The target is a staphylococcal erythrocyte membrane binding protein, possibly a single domain of it. Its site is a mostly helical surface, where a strip of nonpolar side chains runs among glutamines, asparagines and a few charged residues.

Target sequence: MVQQSTTVAEAQGNEQKANNVDAAMDKLRQSIADNATTKQNQNYTDASPNKKDAYNNAVTTAQGIIDQTTSPTLDPTVINQAAGQVSTTKNALNGNENLEAAKQQATQSLGSLDNLNNAQKQAVTNQINGAHTVDEANQIKQNAQNLNTAMGNLNKR

Starting binder: DDDKKKDSSSIKKELAELLSALLEAINKNPKKFQSLYEQLWALLDELENPEDREDILQIVQSFQQQFEARQAKKARRKAKKSS

Here is the predicted structure of the unmutated complex.
Amino acid sequence: MVQQSTTVAEAQGNEQKANNVDAAMDKLRQSIADNATTKQNQNYTDASPNKKDAYNNAVTTAQGIIDQTTSPTLDPTVINQAAGQVSTTKNALNGNENLEAAKQQATQSLGSLDNLNNAQKQAVTNQINGAHTVDEANQIKQNAQNLNTAMGNLNKR
Amino acid sequence: DDDKKKDSSSIKKELAELLSALLEAINKNPKKFQSLYEQLWALLDELENPEDREDILQIVQSFQQQFEARQAKKARRKAKKSS
């Protein structure tokens, strides 16, 4: 009785731990399944360096757990924390916010470009609104500033 | 019509209009970009002040770079789904 009662409870406990590890590993694999797509996304490429680093480190940790064959991780809490860290750091990627800030700064800079006519300002505004990256928005801003200087020189000469 | 009566103000106005059209063409009408670019090159030959010509040449080069970068991005996005 004691052996069979203990053995049944041990077998049920071991089955639950195995199911928990298996579920945690599925979650972990899913958490990084889109890593290649995420790294190609503007929200990643324009993200602040520390936020990119945090995401990349979380993915490296998750991949390490998946690749362990000699000393596999058997603690579902550790596996689930790794998956949670991928999700948290992915959600913290701020490329979209950085792009919108660059667009707002570029648009605001147009107000000081007194040598541009309204058609030129509207064309630049349309370019800024269509910018896909921070570098693109900043280049449009610089090109508008250079155009403003050239138009000013043209008017004076 | 009467090129010999074109003054600096008339050339400057035409130049500003072409630059505005070229700017817009980068995003909205890429098929017209090359034609507008060629018209702008022809107008640069009418500028007698070499400083003005150099200033505008640099602007046109920057517009060409924007145009080429945008066309390269369109080709890449056409080859795969946009994010």

The binder, an 83-residue miniprotein, meets this surface with its first and third helices. Each round mutates the baseline, the best binder so far, and is compared with it. All structures and binding outcomes are computational predictions, and none has been measured by experiment.

## Round 1: S20T and I59V

Ser20, in the binder's first helix, grazes the target's Asn117, Ala119 and Gln120. Ile59, in the third, rests against the target's Asn146, Leu147 and Ala150. The calculation favors the pair, which becomes the baseline.

Thr20 sits against Ala119 and hydrogen-bonds to Gln120. Val59 gives up Ala150, while the binder's Phe63 reaches Leu147. Threonine adds a methyl while keeping a hydroxyl, and valine may let the helix settle closer, but their contributions cannot be separated.

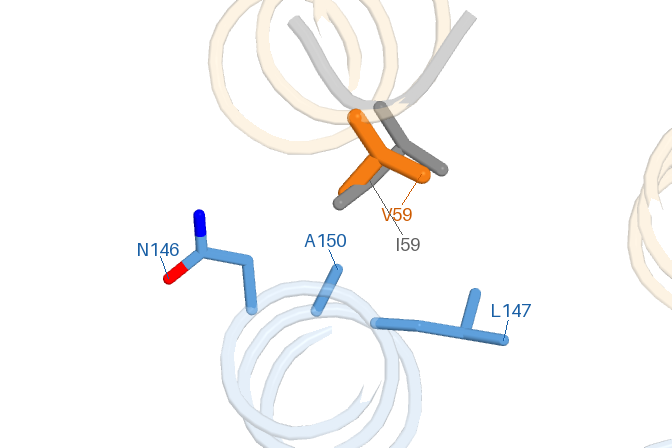
I59V near the target's Asn146, Leu147 and Ala150, with the old side chain gray, the new one orange and target residues blue. These views use one predicted model apiece and draw its polar contacts as dashes; some don't hold up in repeat predictions, and the text doesn't count them.

## Round 2: Q65T

Gln65, in the binder's third helix, has no lasting contact with the target. The calculation is indifferent to the mutation, and the baseline stands. Thr65 is equally detached, which probably explains the result, although the binder's Arg70 gains a hydrogen bond to the target's His132.

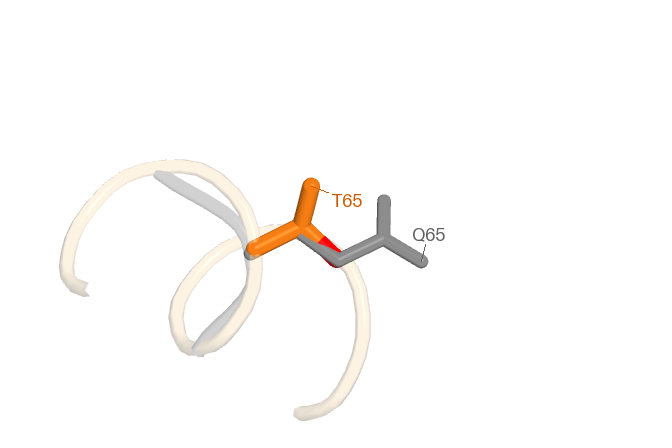
Q65T, with no target residue close enough to draw.

## Round 3: L23Q and E51Q

The binder's Leu23 lies against the target's Gln120, Ala123 and Val124, its backbone hydrogen-bonded to Gln127. Glu51, in the third helix, forms a salt bridge with the target's Arg157. This pair is strongly disfavored.

Gln23 touches Ala123 and Gln127 but leaves Val124, and Gln51 loses the bridge. The binder's Thr20 and Gln66 also lose hydrogen bonds, and Phe63 leaves Leu147. A polar amide on a nonpolar patch is a plausible cause, though the lost charge may contribute.

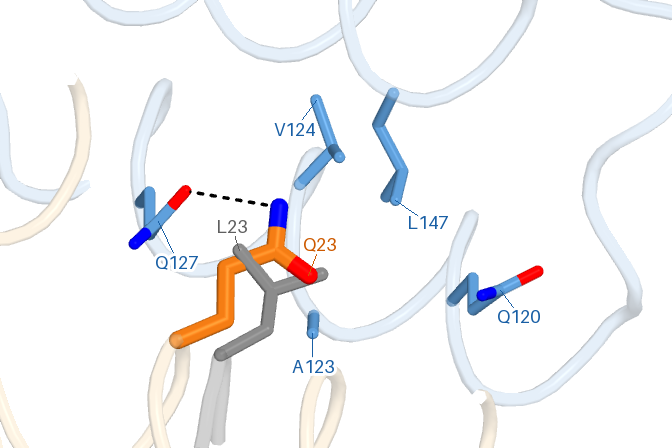
L23Q with the target's Gln120, Ala123, Val124, Gln127 and Leu147.

## Round 4: L23F

The same leucine, seated on the target's Gln120, Ala123 and Val124, now changes alone. The calculation disfavors phenylalanine. Its ring leaves Gln120 and extends to the target's Asn143, Ala144 and Leu147, and further contacts appear elsewhere. The broader contact does not explain the loss; perhaps the rigid ring fits less comfortably than leucine.

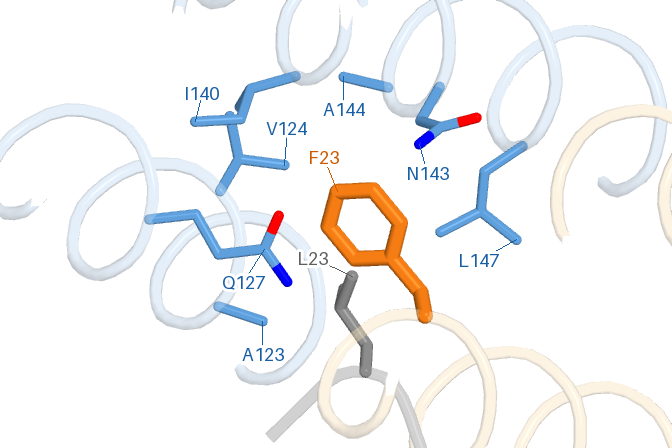
L23F with the target's Ala123, Val124, Gln127, Asn143, Ala144 and Leu147.

## Round 5: V59T and S62L

The binder's Val59 rests on the target's Asn146 and Leu147, and Ser62, one turn along, brushes Asn143. Predicted binding falls sharply.

Thr59 hydrogen-bonds to Asn146 and still touches Leu147, while Leu62 leans on Asn146. A hydroxyl beside a target leucine may be costly to bury, or Leu62 may crowd the polar surface.

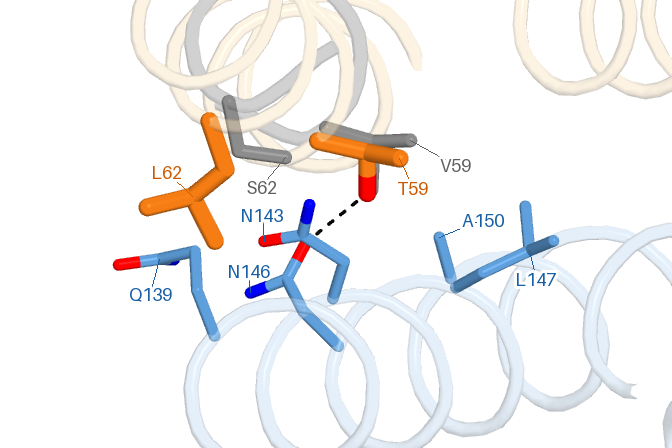
V59T and S62L with the target's Gln139, Asn143, Asn146, Leu147 and Ala150.

## Round 6: K12R and V59D

Lys12, in the binder's first helix, lies along the target's Leu154 and hydrogen-bonds to the backbone there and at Arg157. Val59 covers Asn146 and Leu147. The calculation weighs heavily against the pair.

No reliable bound arrangement emerges, so new contacts cannot be described. Burying aspartate's charge against Leu147 would be expensive, but Arg12 may share the responsibility.

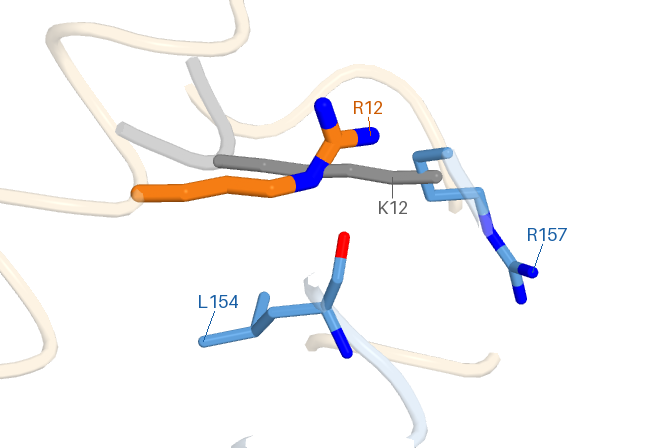
K12R with the target's Leu154 and Arg157.

## Round 7: K73G

Lys73, late in the binder's third helix, forms a salt bridge with the target's Glu136. Glycine is favored by the calculation and enters the baseline.

Gly73 makes no lasting contact, while the binder's Asn27 comes to rest on the target's Gln127. The contacts offer little explanation. Exposed salt bridges often contribute little, and removing the lysine may leave Glu136 more available to the binder's Arg70.

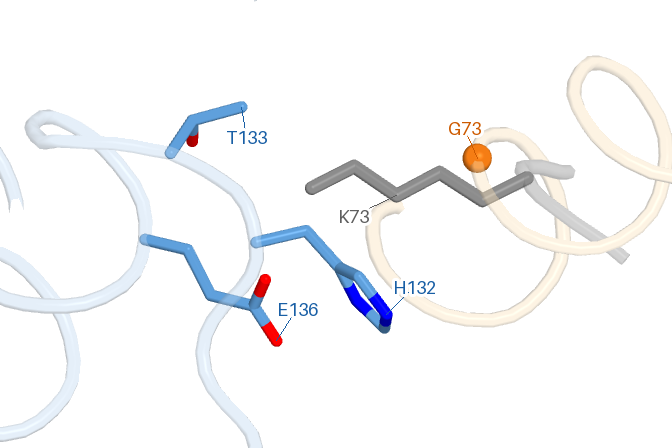
K73G with the target's His132, Thr133 and Glu136.

## Round 8: Q65T

This mutation returns on the Gly73 baseline, with the binder's Gln65 still clear of the target. The calculated result is essentially unchanged, and glutamine stays. Thr65 again finds no partner, consistent with a position outside the interface.

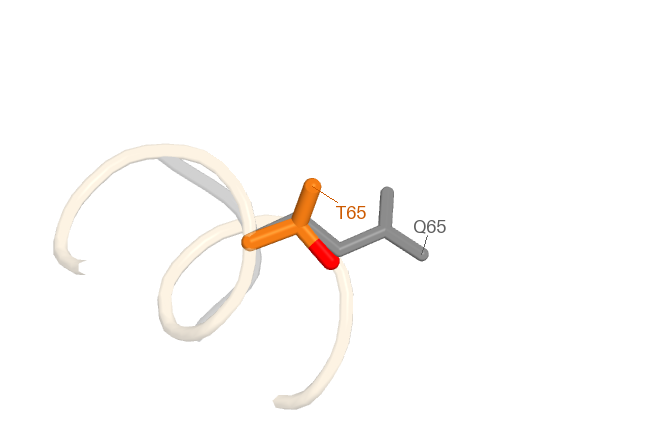
Q65T, with no target residue within drawing range.

## Round 9: E24L and E51F

Glu24, in the binder's first helix, skims the target's Ala119 and Ala123, while Glu51 pairs with Arg157. The two mutations are disfavored.

Leu24 settles on Ala123, but Phe51 only brushes Arg157. The binder's Asn27 leaves Gln127, and Arg70 loses its hydrogen bond to the target's Gly130 backbone. The new hydrophobic groups may bury too little surface to repay these changes.

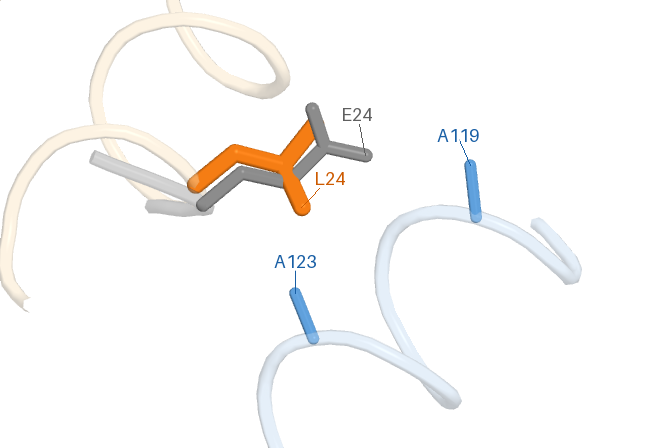
E24L with the target's Ala119 and Ala123.

## Round 10: A16N

Ala16, in the binder's first helix, lightly touches the target's Gln120 and Met151. The calculation shows no clear preference, so alanine remains.

Asn16 hydrogen-bonds to Gln120, and several nonpolar contacts form nearby. However, the binder's Leu23 leaves Ala123 and Arg70 releases Gly130, so gains and losses may cancel.

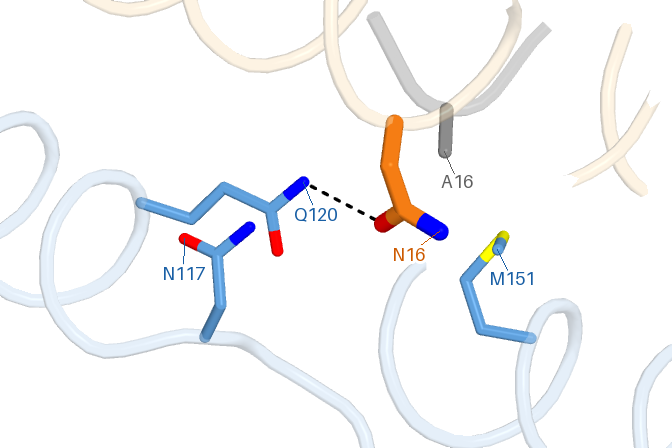
A16N with the target's Asn117, Gln120 and Met151.

## Round 11: E51A

The binder's Glu51, salt-bridged to the target's Arg157, now changes alone. Predicted binding holds level, and the baseline is kept.

Ala51 makes no lasting contact. The bridge appears dispensable, perhaps because the binder's Asp52 also pairs with Arg157. This shifts suspicion toward Gln23 in round 3, and toward Leu24 or the added ring of Phe51 in round 9.

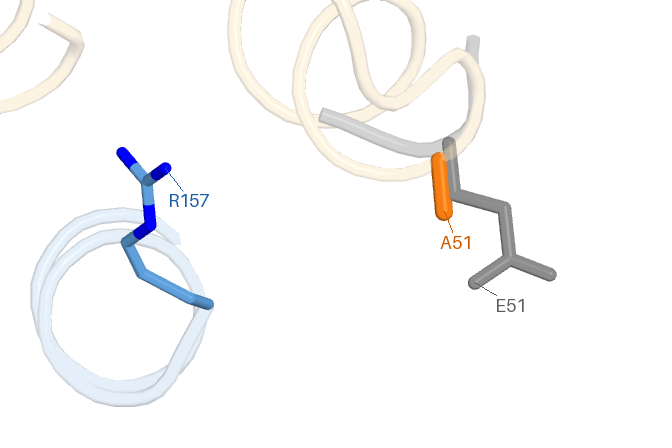
E51A with the target's Arg157.

## Round 12: R77W

Arg77, near the end of the binder's third helix, lies against the target's His132 and hydrogen-bonds to it. The calculation disfavors the substitution.

Trp77 finds no steady partner, and the binder's Ser62 loses a backbone hydrogen bond to Asn143. A bulky ring left without a partner may suit this polar edge poorly.

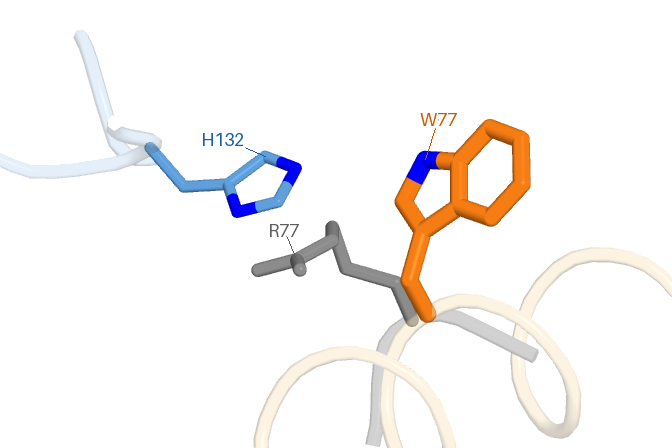
R77W with the target's His132.

## Round 13: E51N and D52Y

Both binder carboxylates pair with the target's Arg157, and Asp52 also touches Leu154. The mutations are neither favored nor disfavored, and neither is retained.

Asn51 rests against Arg157, and Tyr52 against Leu154 and Arg157. The binder's Leu15, Ala16 and Leu19 gain nonpolar contacts, so packing may compensate for the lost salt bridges.

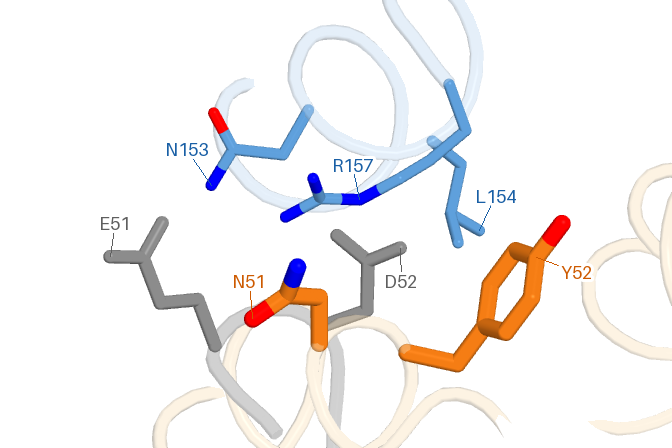
D52Y and E51N with the target's Asn153, Leu154 and Arg157.

## Round 14: L23V and R70H

The binder's Leu23 covers the target's Gln120, Ala123 and Val124. Arg70, in the third helix, bonds to the target's Gly130 backbone and pairs with Glu136. The calculation registers little difference, leaving the baseline in place.

Val23 keeps Ala123 and the backbone bond to Gln127, while His70 only grazes Glu136. New contacts from the binder's Leu15 and Ile26 may offset the losses. A smaller aliphatic residue seems tolerable at 23, at least in this pairing.

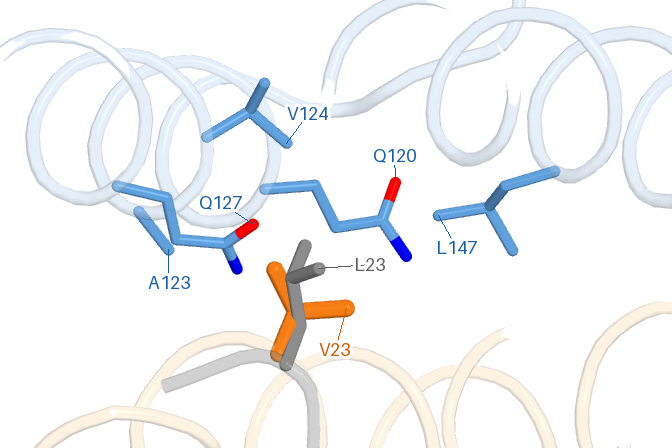
L23V with the target's Gln120, Ala123, Val124, Gln127 and Leu147.

## Round 15: S62Y and R70K

In this baseline the binder's Ser62 hydrogen-bonds to the target's Asn143, and Arg70 engages Gly130 and Glu136. The combination is disfavored by a wide margin.

Tyr62 lies against Asn143 and Asn146 without serine's hydrogen bonds, and Lys70 scarcely reaches Glu136. Since round 14 tolerates losing Arg70, bulk at 62 is the likelier cause. That also fits round 5, though neither round isolates it.

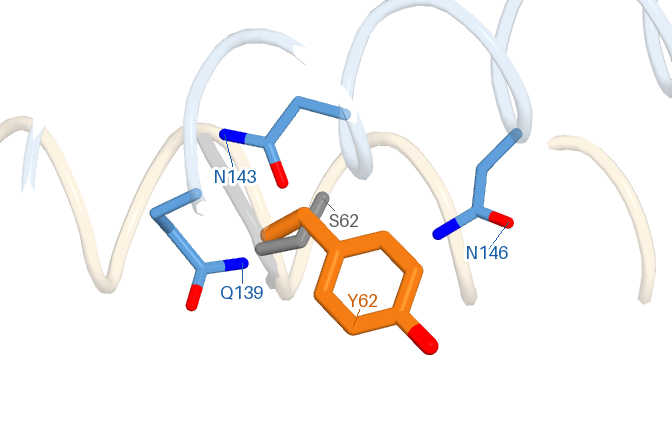
S62Y with the target's Gln139, Asn143 and Asn146.

## Round 16: N27M and F63L

Asn27, in the binder's first helix, touches the target's Gln127 and hydrogen-bonds to the Asn126 backbone. Phe63, in the third, contacts the target's Asn143 and Leu147. The calculation favors these mutations, and both join the baseline.

Met27 lies along Asn126 and Gln127, and Leu63 keeps only Asn143. The binder's Leu19 now reaches Leu147 and Ile26 meets Gln127, although Leu23 leaves Ala123. Flexible methionine may cover the amide side chains well, or removing the ring may let the first helix settle.

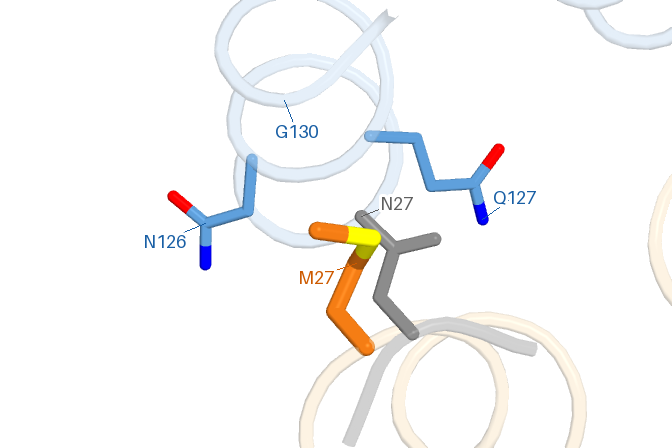
N27M with the target's Asn126, Gln127 and Gly130.

## Round 17: I56Q and R77H

Ile56, in the binder's third helix, grazes the target's Ala150 and Leu154, while Arg77 bonds to His132. No appreciable change is calculated, and the baseline holds.

Gln56 hydrogen-bonds to the Ala150 backbone, and His77 has no lasting contact. Either the new bond compensates, or the His132 contact matters little and round 12 reflects tryptophan itself.

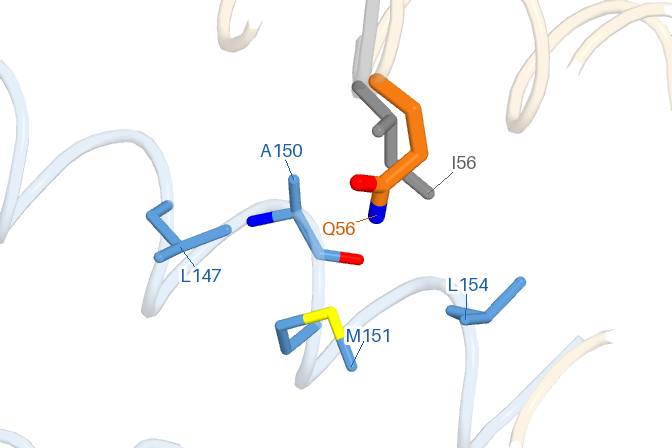
I56Q with the target's Leu147, Ala150, Met151 and Leu154.

## The resulting binder

The best design comes from round 16 and carries S20T, N27M, I59V, F63L and K73G. The calculation strongly favors it over the start and models its interface with confidence.

Final binder: DDDKKKDSSSIKKELAELLTALLEAIMKNPKKFQSLYEQLWALLDELENPEDREDILQVVQSLQQQFEARQAGKARRKAKKSS

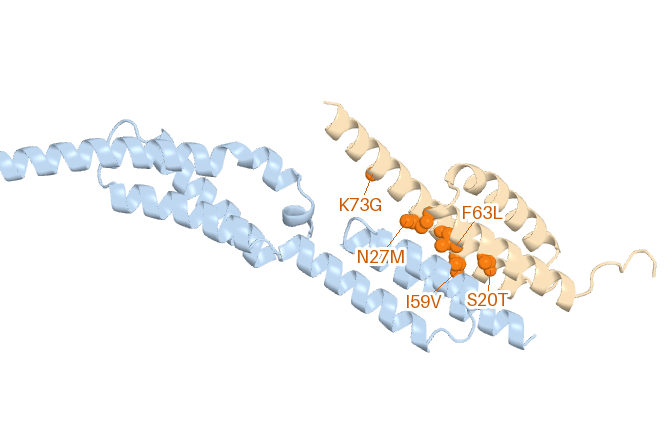
The final complex, with the target pale blue, the binder pale orange and side chains that differ from the start as orange spheres.

## What the target wants

The predictions favor moderately sized aliphatic side chains at the center: binder Leu23 on the target's Val124, and Val59 and Leu19 on its Leu147. Thr20 against Gln120, Met27 along Asn126 and Gln127, and Leu63 beside Asn143 belong to favored pairs, so their individual worth is uncertain. A small polar residue appears to suit binder position 62.

Binder Lys12 and Gln66 supply hydrogen bonds throughout the successive baselines, to the target's terminal backbone and to Gln127 and Asn143, but neither is tested alone. Peripheral charge pairs seem less important. Binder Glu51 is replaceable, Asp52 and Arg70 can be lost in some combinations, and glycine is favored over lysine at 73.

The predictions argue against phenylalanine at binder position 23 and tryptophan at 77. On the evidence of paired mutations, they also discourage polar groups at 23 and 59, bulk at 62, and large hydrophobic groups at 24 and 51 together. Additional contacts alone do not ensure better predicted binding; size and polarity appear to matter most where the two proteins meet closely.